A leucine in a loop of EIIAB-Man, from Bacillota, was the landmark of this binding site, lying against the first and second helices of a 65-residue minibinder. All structures and binding effects described here were predicted by computation, and none was measured in an experiment.

Target sequence: MENKVGILLASHGQYCLGAKDSLEMIIGPCDHLLCVSITPQMNNEEARQQMKRAYESLHQQCDEVLIFTDLLCGTPNNVAVRLMMDEEDITVMTGYNLVILVELVNRRNTTAMKVCELIEDSKEILASSLRIMNKRGEM

Starting binder sequence: SFSEELADAFEAGEPDNNPAVAREFFRKASILGGLFVIRKDPETGRPARSSFYSEEEADRILAAN

Folding the sequences together gives this model.
Amino acid sequence: MENKVGILLASHGQYCLGAKDSLEMIIGPCDHLLCVSITPQMNNEEARQQMKRAYESLHQQCDEVLIFTDLLCGTPNNVAVRLMMDEEDITVMTGYNLVILVELVNRRNTTAMKVCELIEDSKEILASSLRIMNKRGEM
Amino acid sequence: SFSEELADAFEAGEPDNNPAVAREFFRKASILGGLFVIRKDPETGRPARSSFYSEEEADRILAAN
């Protein structure tokens, strides 16, 4: 079997749930794609446990897990990075939006590649989302 | 560099333990576009950041803001 990548979307609140819903309207239902929504009532240990369980569920069927979090150094990101340090085969990303998700998930669904290759192959689309102003500040 | 500062902070648990530190990293990340990849460096075992800017470009952009 070729390399399989599980994707775990994490966010403050329900953003990840809406993102998955919209993504699946566009590209259809996606296997190996889970969400962890961090609520104000959760402490860090509860968030870690939920994320760990989702990671384990994905890792049972996938060779790697990409954990996509909303904001760098927010609770979902901090928990994801700690999990990455403690577990195997995790890459963490931040800052997803619908354009990024459509690109990455479509490529994952159509090509068996490692996470690093998936990111590199998507690099131009990912980089263009940063250049609303252009690459060096042309406004 | 921003990458080393971020790796040091994660290893020390600073974003979890200090909201002001977390907010400062978030603000810097936003200046750089907010999209980051973090993985465990197989050589050092430390969290390593990569972005779509070189380290020099990122430092220059942050110094201007």
């Amino acid at each position: 079997m070729e390399n399989k990548v599980g994707i775990l979307l994490a966010s403050h609140g329900q953003y990840c749930l809406g993102a998955k819903d919209s993504l699946e309207m566009i590209i259809g239902p996606c296997d190996h794609l889970l969400c962890v929504s961090i609520t104000p009532q959760m402490n860090n240990e509860e968030a870690r446990q939920q994320m760990k369980r989702a990671y384990e569920s994905l890792h049972q069927q996938c060779d790697e897990v990409l954990i996509f979090t909303d904001l760098l150094c927010g609770t979902p990101n901090n928990v994801a990075v700690r999990l990455m340090m403690d577990e195997e085969d995790i890459t963490v990303m931040t800052g997803y939006n619908l354009v990024i998700l459509v690109e990455l998930v479509n490529r994952r669904n159509t090509t068996a590649m490692k996470v690093c290759e998936l990111i590199e192959d998507s690099k131009e689309i990912l980089a263009s989302s940063l250049r609303i102003m252009n690459k060096r500040g042309e406004m | 560099s921003f990458s080393e500062e971020l790796a040091d902070a994660f290893e020390a648990g600073e974003p979890d333990n200090n909201p002001a530190v977390a907010r400062e990293f978030f603000r810097k990340a936003s200046i750089l576009g907010g999209l980051f990849v973090i993985r465990k460096d197989p050589e050092t075992g430390r969290p390593a950041r990569s972005s779509f800017y070189s380290e020099e470009e990122a430092d220059r952009i942050l110094a201007a803001n």

That leucine was target Leu72, flanked by Leu71 and Cys73. Elsewhere, the binder's first strand paired with the target backbone at Val92 and Thr94, and binder side chains met the target helices around Val81 and Leu126. Each mutant was compared with the parent, meaning the best design up to that point, and a mutation was carried forward only where stated.

Arg60→Glu, in the binder's third helix, was predicted to leave binding about the same. Neither side chain held a steady contact with the target, which probably explains why reversing the charge mattered so little.

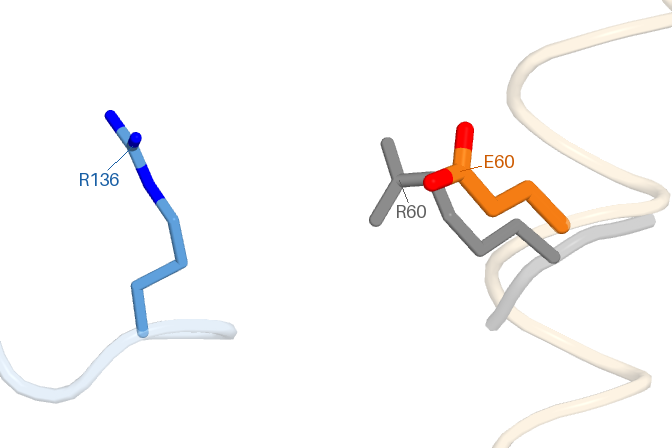
Arg60→Glu near target Arg136, with the old side chain in gray, the new one in orange and the target residue in blue. In every panel, a dashed line is a polar contact in that particular model; a bond that most other predictions lack is treated as absent in the text.

Phe52→Thr, in a binder loop, was computed to be unfavorable. The phenylalanine had rested against target Lys123 and Leu126, whereas the mutant could not be placed reliably. Threonine was probably too small and polar to replace the ring against these aliphatic chains.

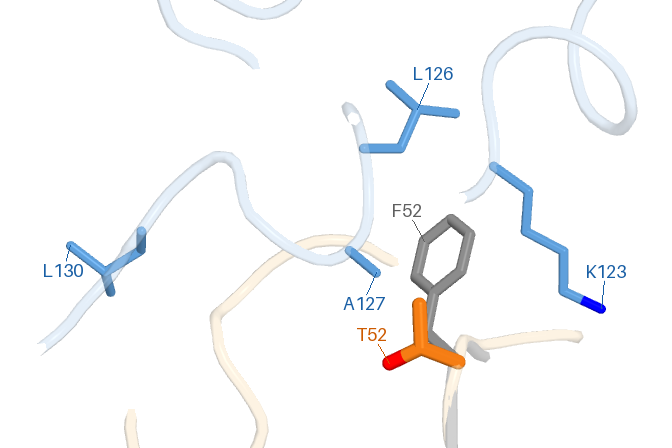
Phe52→Thr with target Lys123, Leu126, Ala127 and Leu130.

Leu6→Tyr, in the binder's first helix, was predicted to strengthen binding. Leucine had touched only target Leu72, while tyrosine reached Cys73 as well, suggesting that the larger ring covered the loop more fully. Among other shifts, binder Phe10 left target Cys73 and met Arg82. This mutant became the parent.

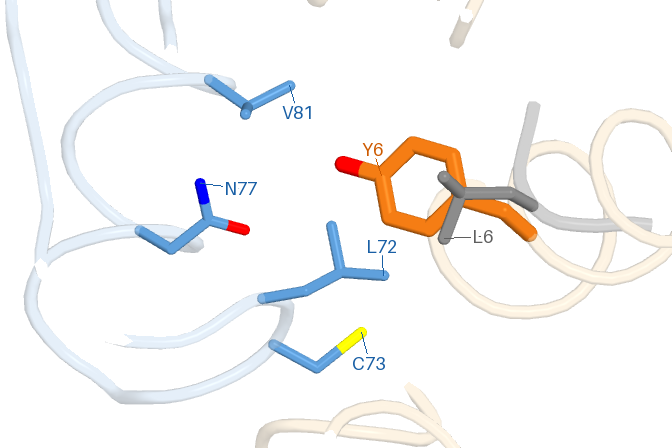
Leu6→Tyr with target Leu72, Cys73, Asn77 and Val81.

Asp16→Tyr, in the loop after the binder's first helix, was expected neither to help nor to hurt. Aspartate had lain against target Asn78 and hydrogen-bonded to it. Tyrosine still touched Asn78 but also met target Asn44 and moved the hydrogen bond there, apparently an even trade.

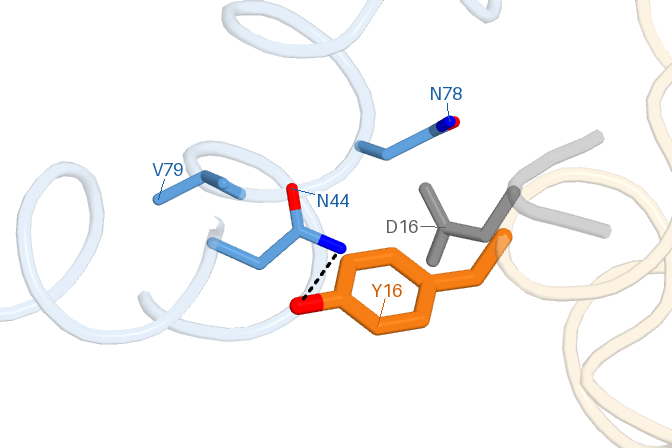
Asp16→Tyr beside target Asn44, Asn78 and Val79.

Phe10→Arg, in the binder's first helix, was predicted to weaken binding greatly. The ring had covered target Val81, Arg82 and Met85, and the mutant had no dependable bound arrangement. A positive charge would plausibly suit neither the nonpolar surface nor the neighboring arginine.

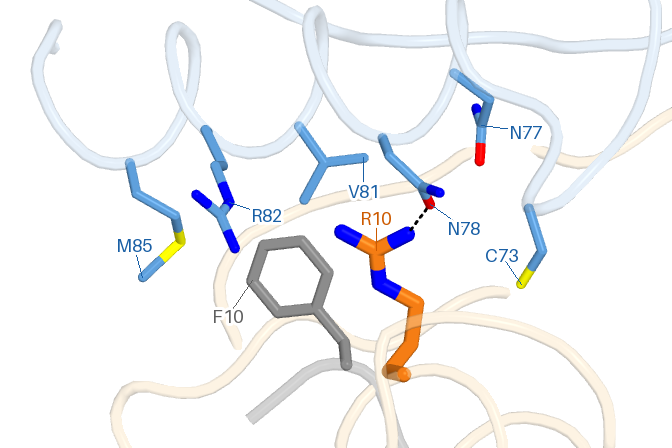
Phe10→Arg among target residues including Val81, Arg82 and Met85.

In the same binder helix, Tyr6→Gln was computed to be highly unfavorable. Tyrosine had spanned target Leu72 and Cys73, but with glutamine the binder's placement became uncertain. A flexible amide probably offered too little nonpolar surface for this loop.

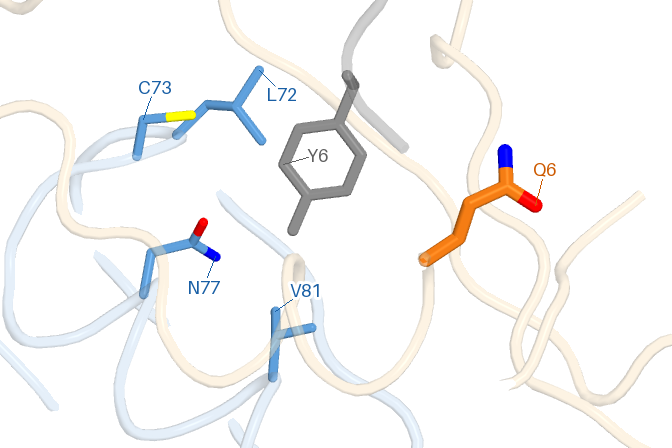
Tyr6→Gln laid onto the parent's pose, with target Leu72, Cys73, Asn77 and Val81.

Phe10→Asp, also in that helix, was expected to hurt binding severely. No trustworthy contacts emerged to replace those of the ring with target Val81, Arg82 and Met85. Although aspartate could in principle pair with Arg82, both charges had now fared badly here, pointing to a need for hydrophobic bulk.

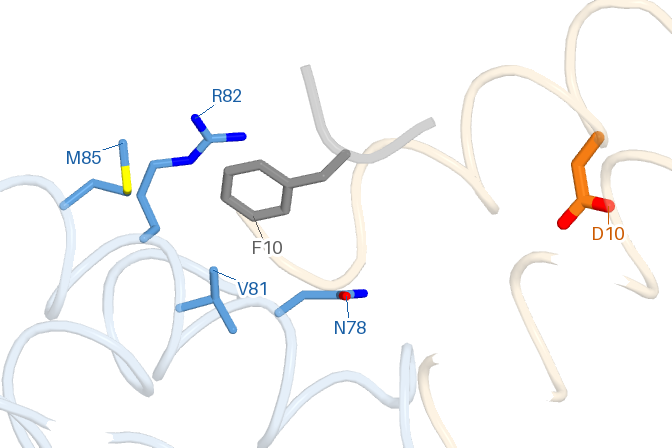
Phe10→Asp laid onto the parent's pose, with target Asn78, Val81, Arg82 and Met85.

Phe25→Glu, in the binder's second helix, was computed to be roughly neutral. Glutamate touched target Cys73 as the ring had, perhaps through its methylene groups. Meanwhile, target Leu72 lost its contact with binder Phe2 and gained one with binder Arg49.

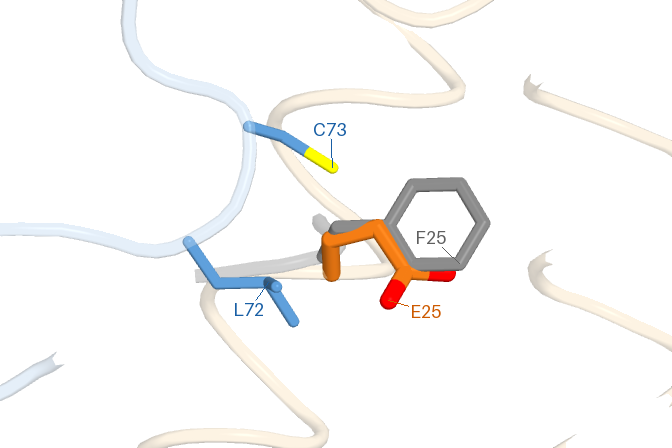
Phe25→Glu beside target Leu72 and Cys73.

On the binder's first strand, Lys40→Ile was predicted to weaken binding sharply. Lysine had lain along target Met85 and hydrogen-bonded to its backbone, while the mutant could not be positioned with confidence. Isoleucine has neither lysine's reach nor its side-chain donor, and either loss may have mattered.

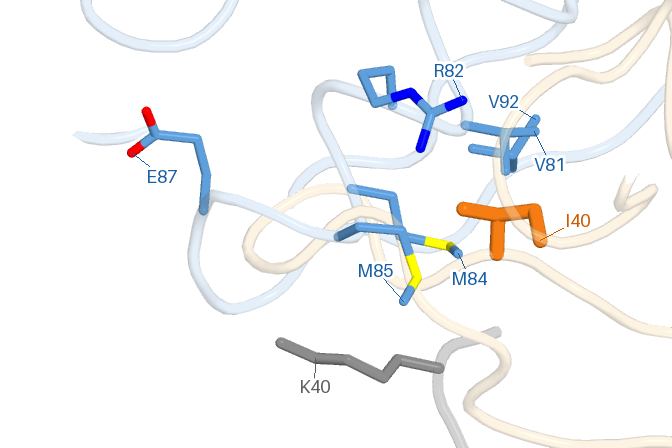
Lys40→Ile laid onto the parent's pose, with target residues including Met84, Met85 and Glu87.

Pro47→Tyr, on the binder's second strand, was expected to make little difference. Proline had touched target Met85, and tyrosine found no lasting partner. Binder Ile38 gained target Leu72 while binder Arg39 and Phe52 lost contacts, so the proline's contribution may have been small or offset.

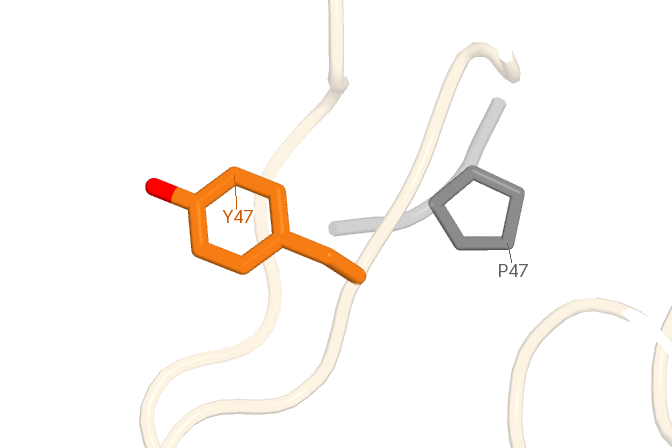
Pro47→Tyr with the parent laid onto the mutant's pose and no target residue near enough to draw.

The binder loop mutation Phe52→Ser was predicted to weaken binding. Serine kept neither of the ring's contacts with target Lys123 and Leu126, and binder Leu35 and Ile38 stopped packing against target Phe68 and Val92, respectively. As with threonine, a small polar side chain seemed unable to cover this helix.

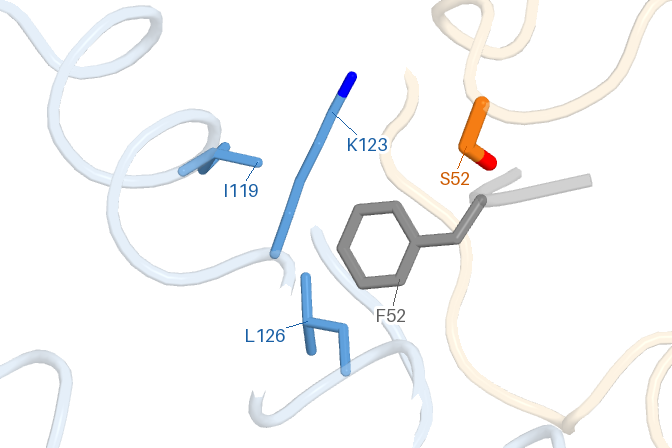
Phe52→Ser with target Ile119, Lys123 and Leu126.

Phe26→Gln, in the binder's second helix, was computed to be favorable. Glutamine preserved the ring's contact with target Leu71 and added a hydrogen bond to the backbone of Leu72. Loops often leave backbone groups unpaired, and satisfying one may explain the gain. The mutation joined Tyr6 in the new parent.

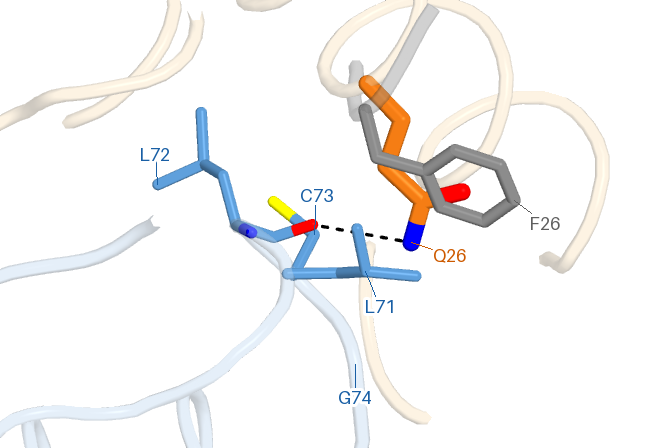
Phe26→Gln with target Leu71, Leu72, Cys73 and Gly74.

At the adjacent binder position, Phe25→Asp was expected to hurt binding badly. Phenylalanine had leaned on target Cys73, and the mutant's bound position was unresolved. Aspartate is shorter than the tolerated glutamate and may have held its charge too near the interface, although the two were tried in different parents.

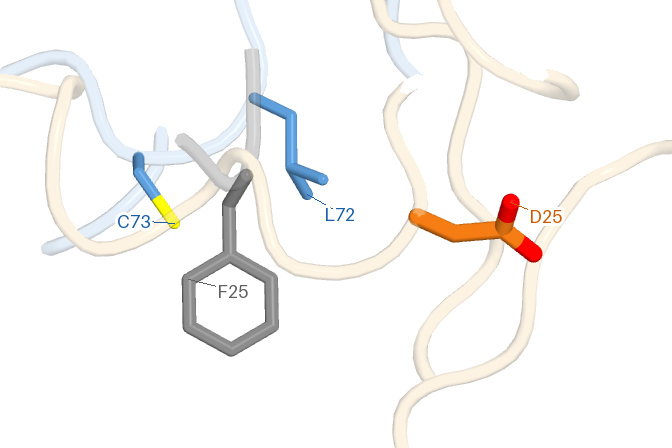
Phe25→Asp laid onto the parent's pose, with target Leu72 and Cys73.

Phe2→Tyr, early in the binder's first helix, left predicted binding essentially unchanged. Phenylalanine had sat against target Leu72, which tyrosine only grazed. Binder Arg49 came into contact with that leucine, possibly compensating.

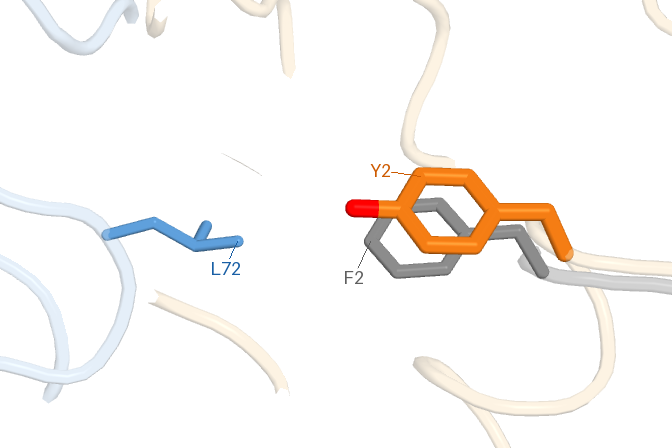
Phe2→Tyr beside target Leu72.

Arg49→Leu, on the binder's second strand, was predicted to strengthen binding greatly. Arginine had made no consistent target contact in the parent, whereas leucine settled against target Leu72. Enclosing that residue with a nonpolar neighbor probably drove the gain, though binder Ile38 and Arg39 also picked up packing with target Val92 and Cys116, respectively. The mutation was carried forward with Tyr6 and Gln26.

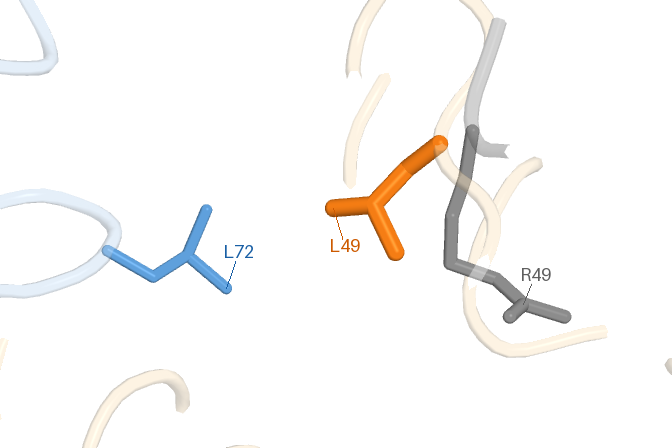
Arg49→Leu beside target Leu72.

In the binder's second helix, Phe25→Tyr was computed to be unfavorable. Both rings touched target Cys73, and the only contact lost was between binder Arg39 and target Cys116. The contacts did not clearly explain the cost of the added hydroxyl.

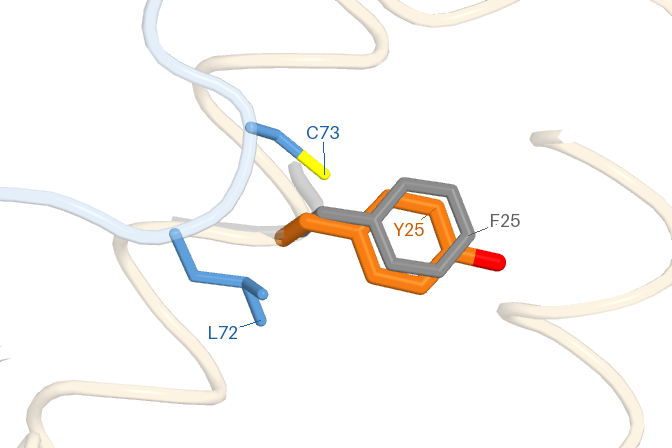
Phe25→Tyr with target Leu72 and Cys73.

Phe25→Arg, at the same position, was predicted to weaken binding by a wide margin. Arginine gave up target Cys73 for a hydrogen bond to the Leu72 backbone. Some contacts formed elsewhere, but binder Asp16 lost target Asn78 and binder Ala29 lost Leu72. The new bond apparently could not pay for the disturbed fit.

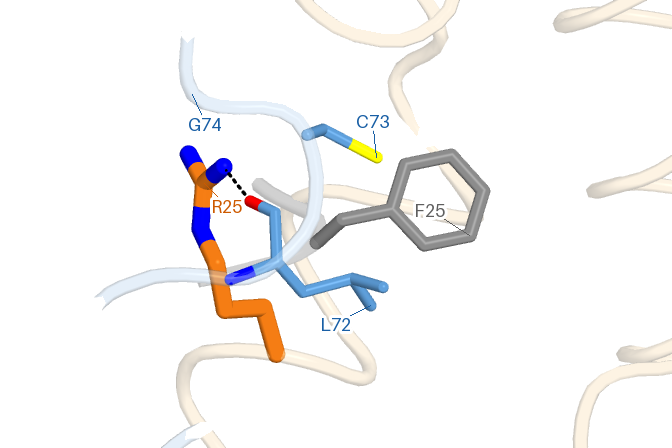
Phe25→Arg with target Leu72, Cys73 and Gly74.

Tyr6→Leu, restoring the starting residue in the binder's first helix, was expected to hurt. Leucine kept target Leu72 but no longer reached Cys73, and binder Phe10 lost target Met85. The predicted advantage of tyrosine thus persisted alongside Gln26 and Leu49.

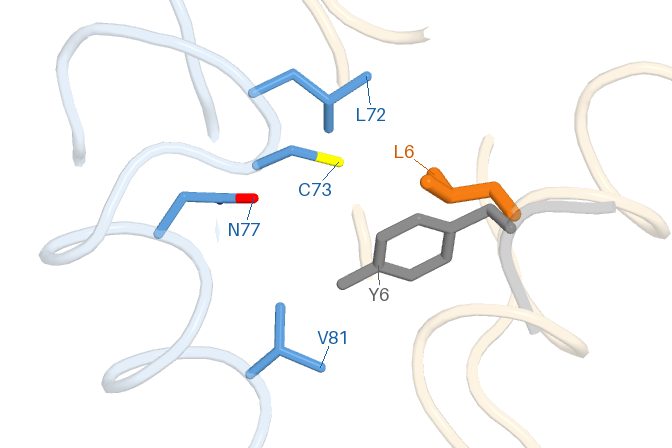
Tyr6→Leu with target Leu72, Cys73, Asn77 and Val81.

The best design of the series combined Leu6→Tyr, Phe26→Gln and Arg49→Leu. It was predicted to bind far more strongly than the starting binder, and its interface was modelled with confidence.

Final binder sequence: SFSEEYADAFEAGEPDNNPAVAREFQRKASILGGLFVIRKDPETGRPALSSFYSEEEADRILAAN

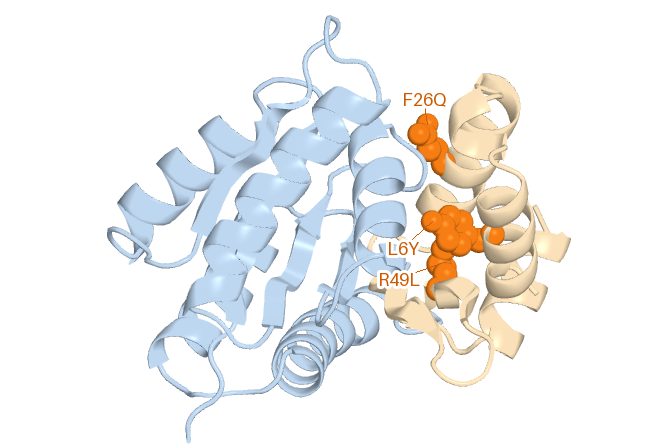
The whole final complex, with the target in pale blue, the binder in pale orange and binder Tyr6, Gln26 and Leu49 as orange spheres.

Overall, the predictions favored a binder that enclosed the target's Leu72 loop, with tyrosine at binder position 6 spanning Leu72 and Cys73, leucine at 49 adding nonpolar cover, and glutamine at 26 bonding to the loop backbone. Against the target helices, they favored phenylalanine at binder positions 10 and 52, and lysine at 40 beside target Met85, although that lysine showed only packing in the final model. Binder Gly34 through Ile38 supplied backbone pairing and hydrophobic contacts in both the starting and final designs, but their preferences went untested.

The predictions argued against a charge at binder position 10, small polar residues at 52, glutamine or leucine at 6, and isoleucine at 40. Position 25 was best left as phenylalanine against target Cys73, since glutamate only matched it and aspartate, arginine and tyrosine were computed to be unfavorable. Binder positions 2, 16, 47 and 60 each tolerated the one mutation tried, with no predicted gain.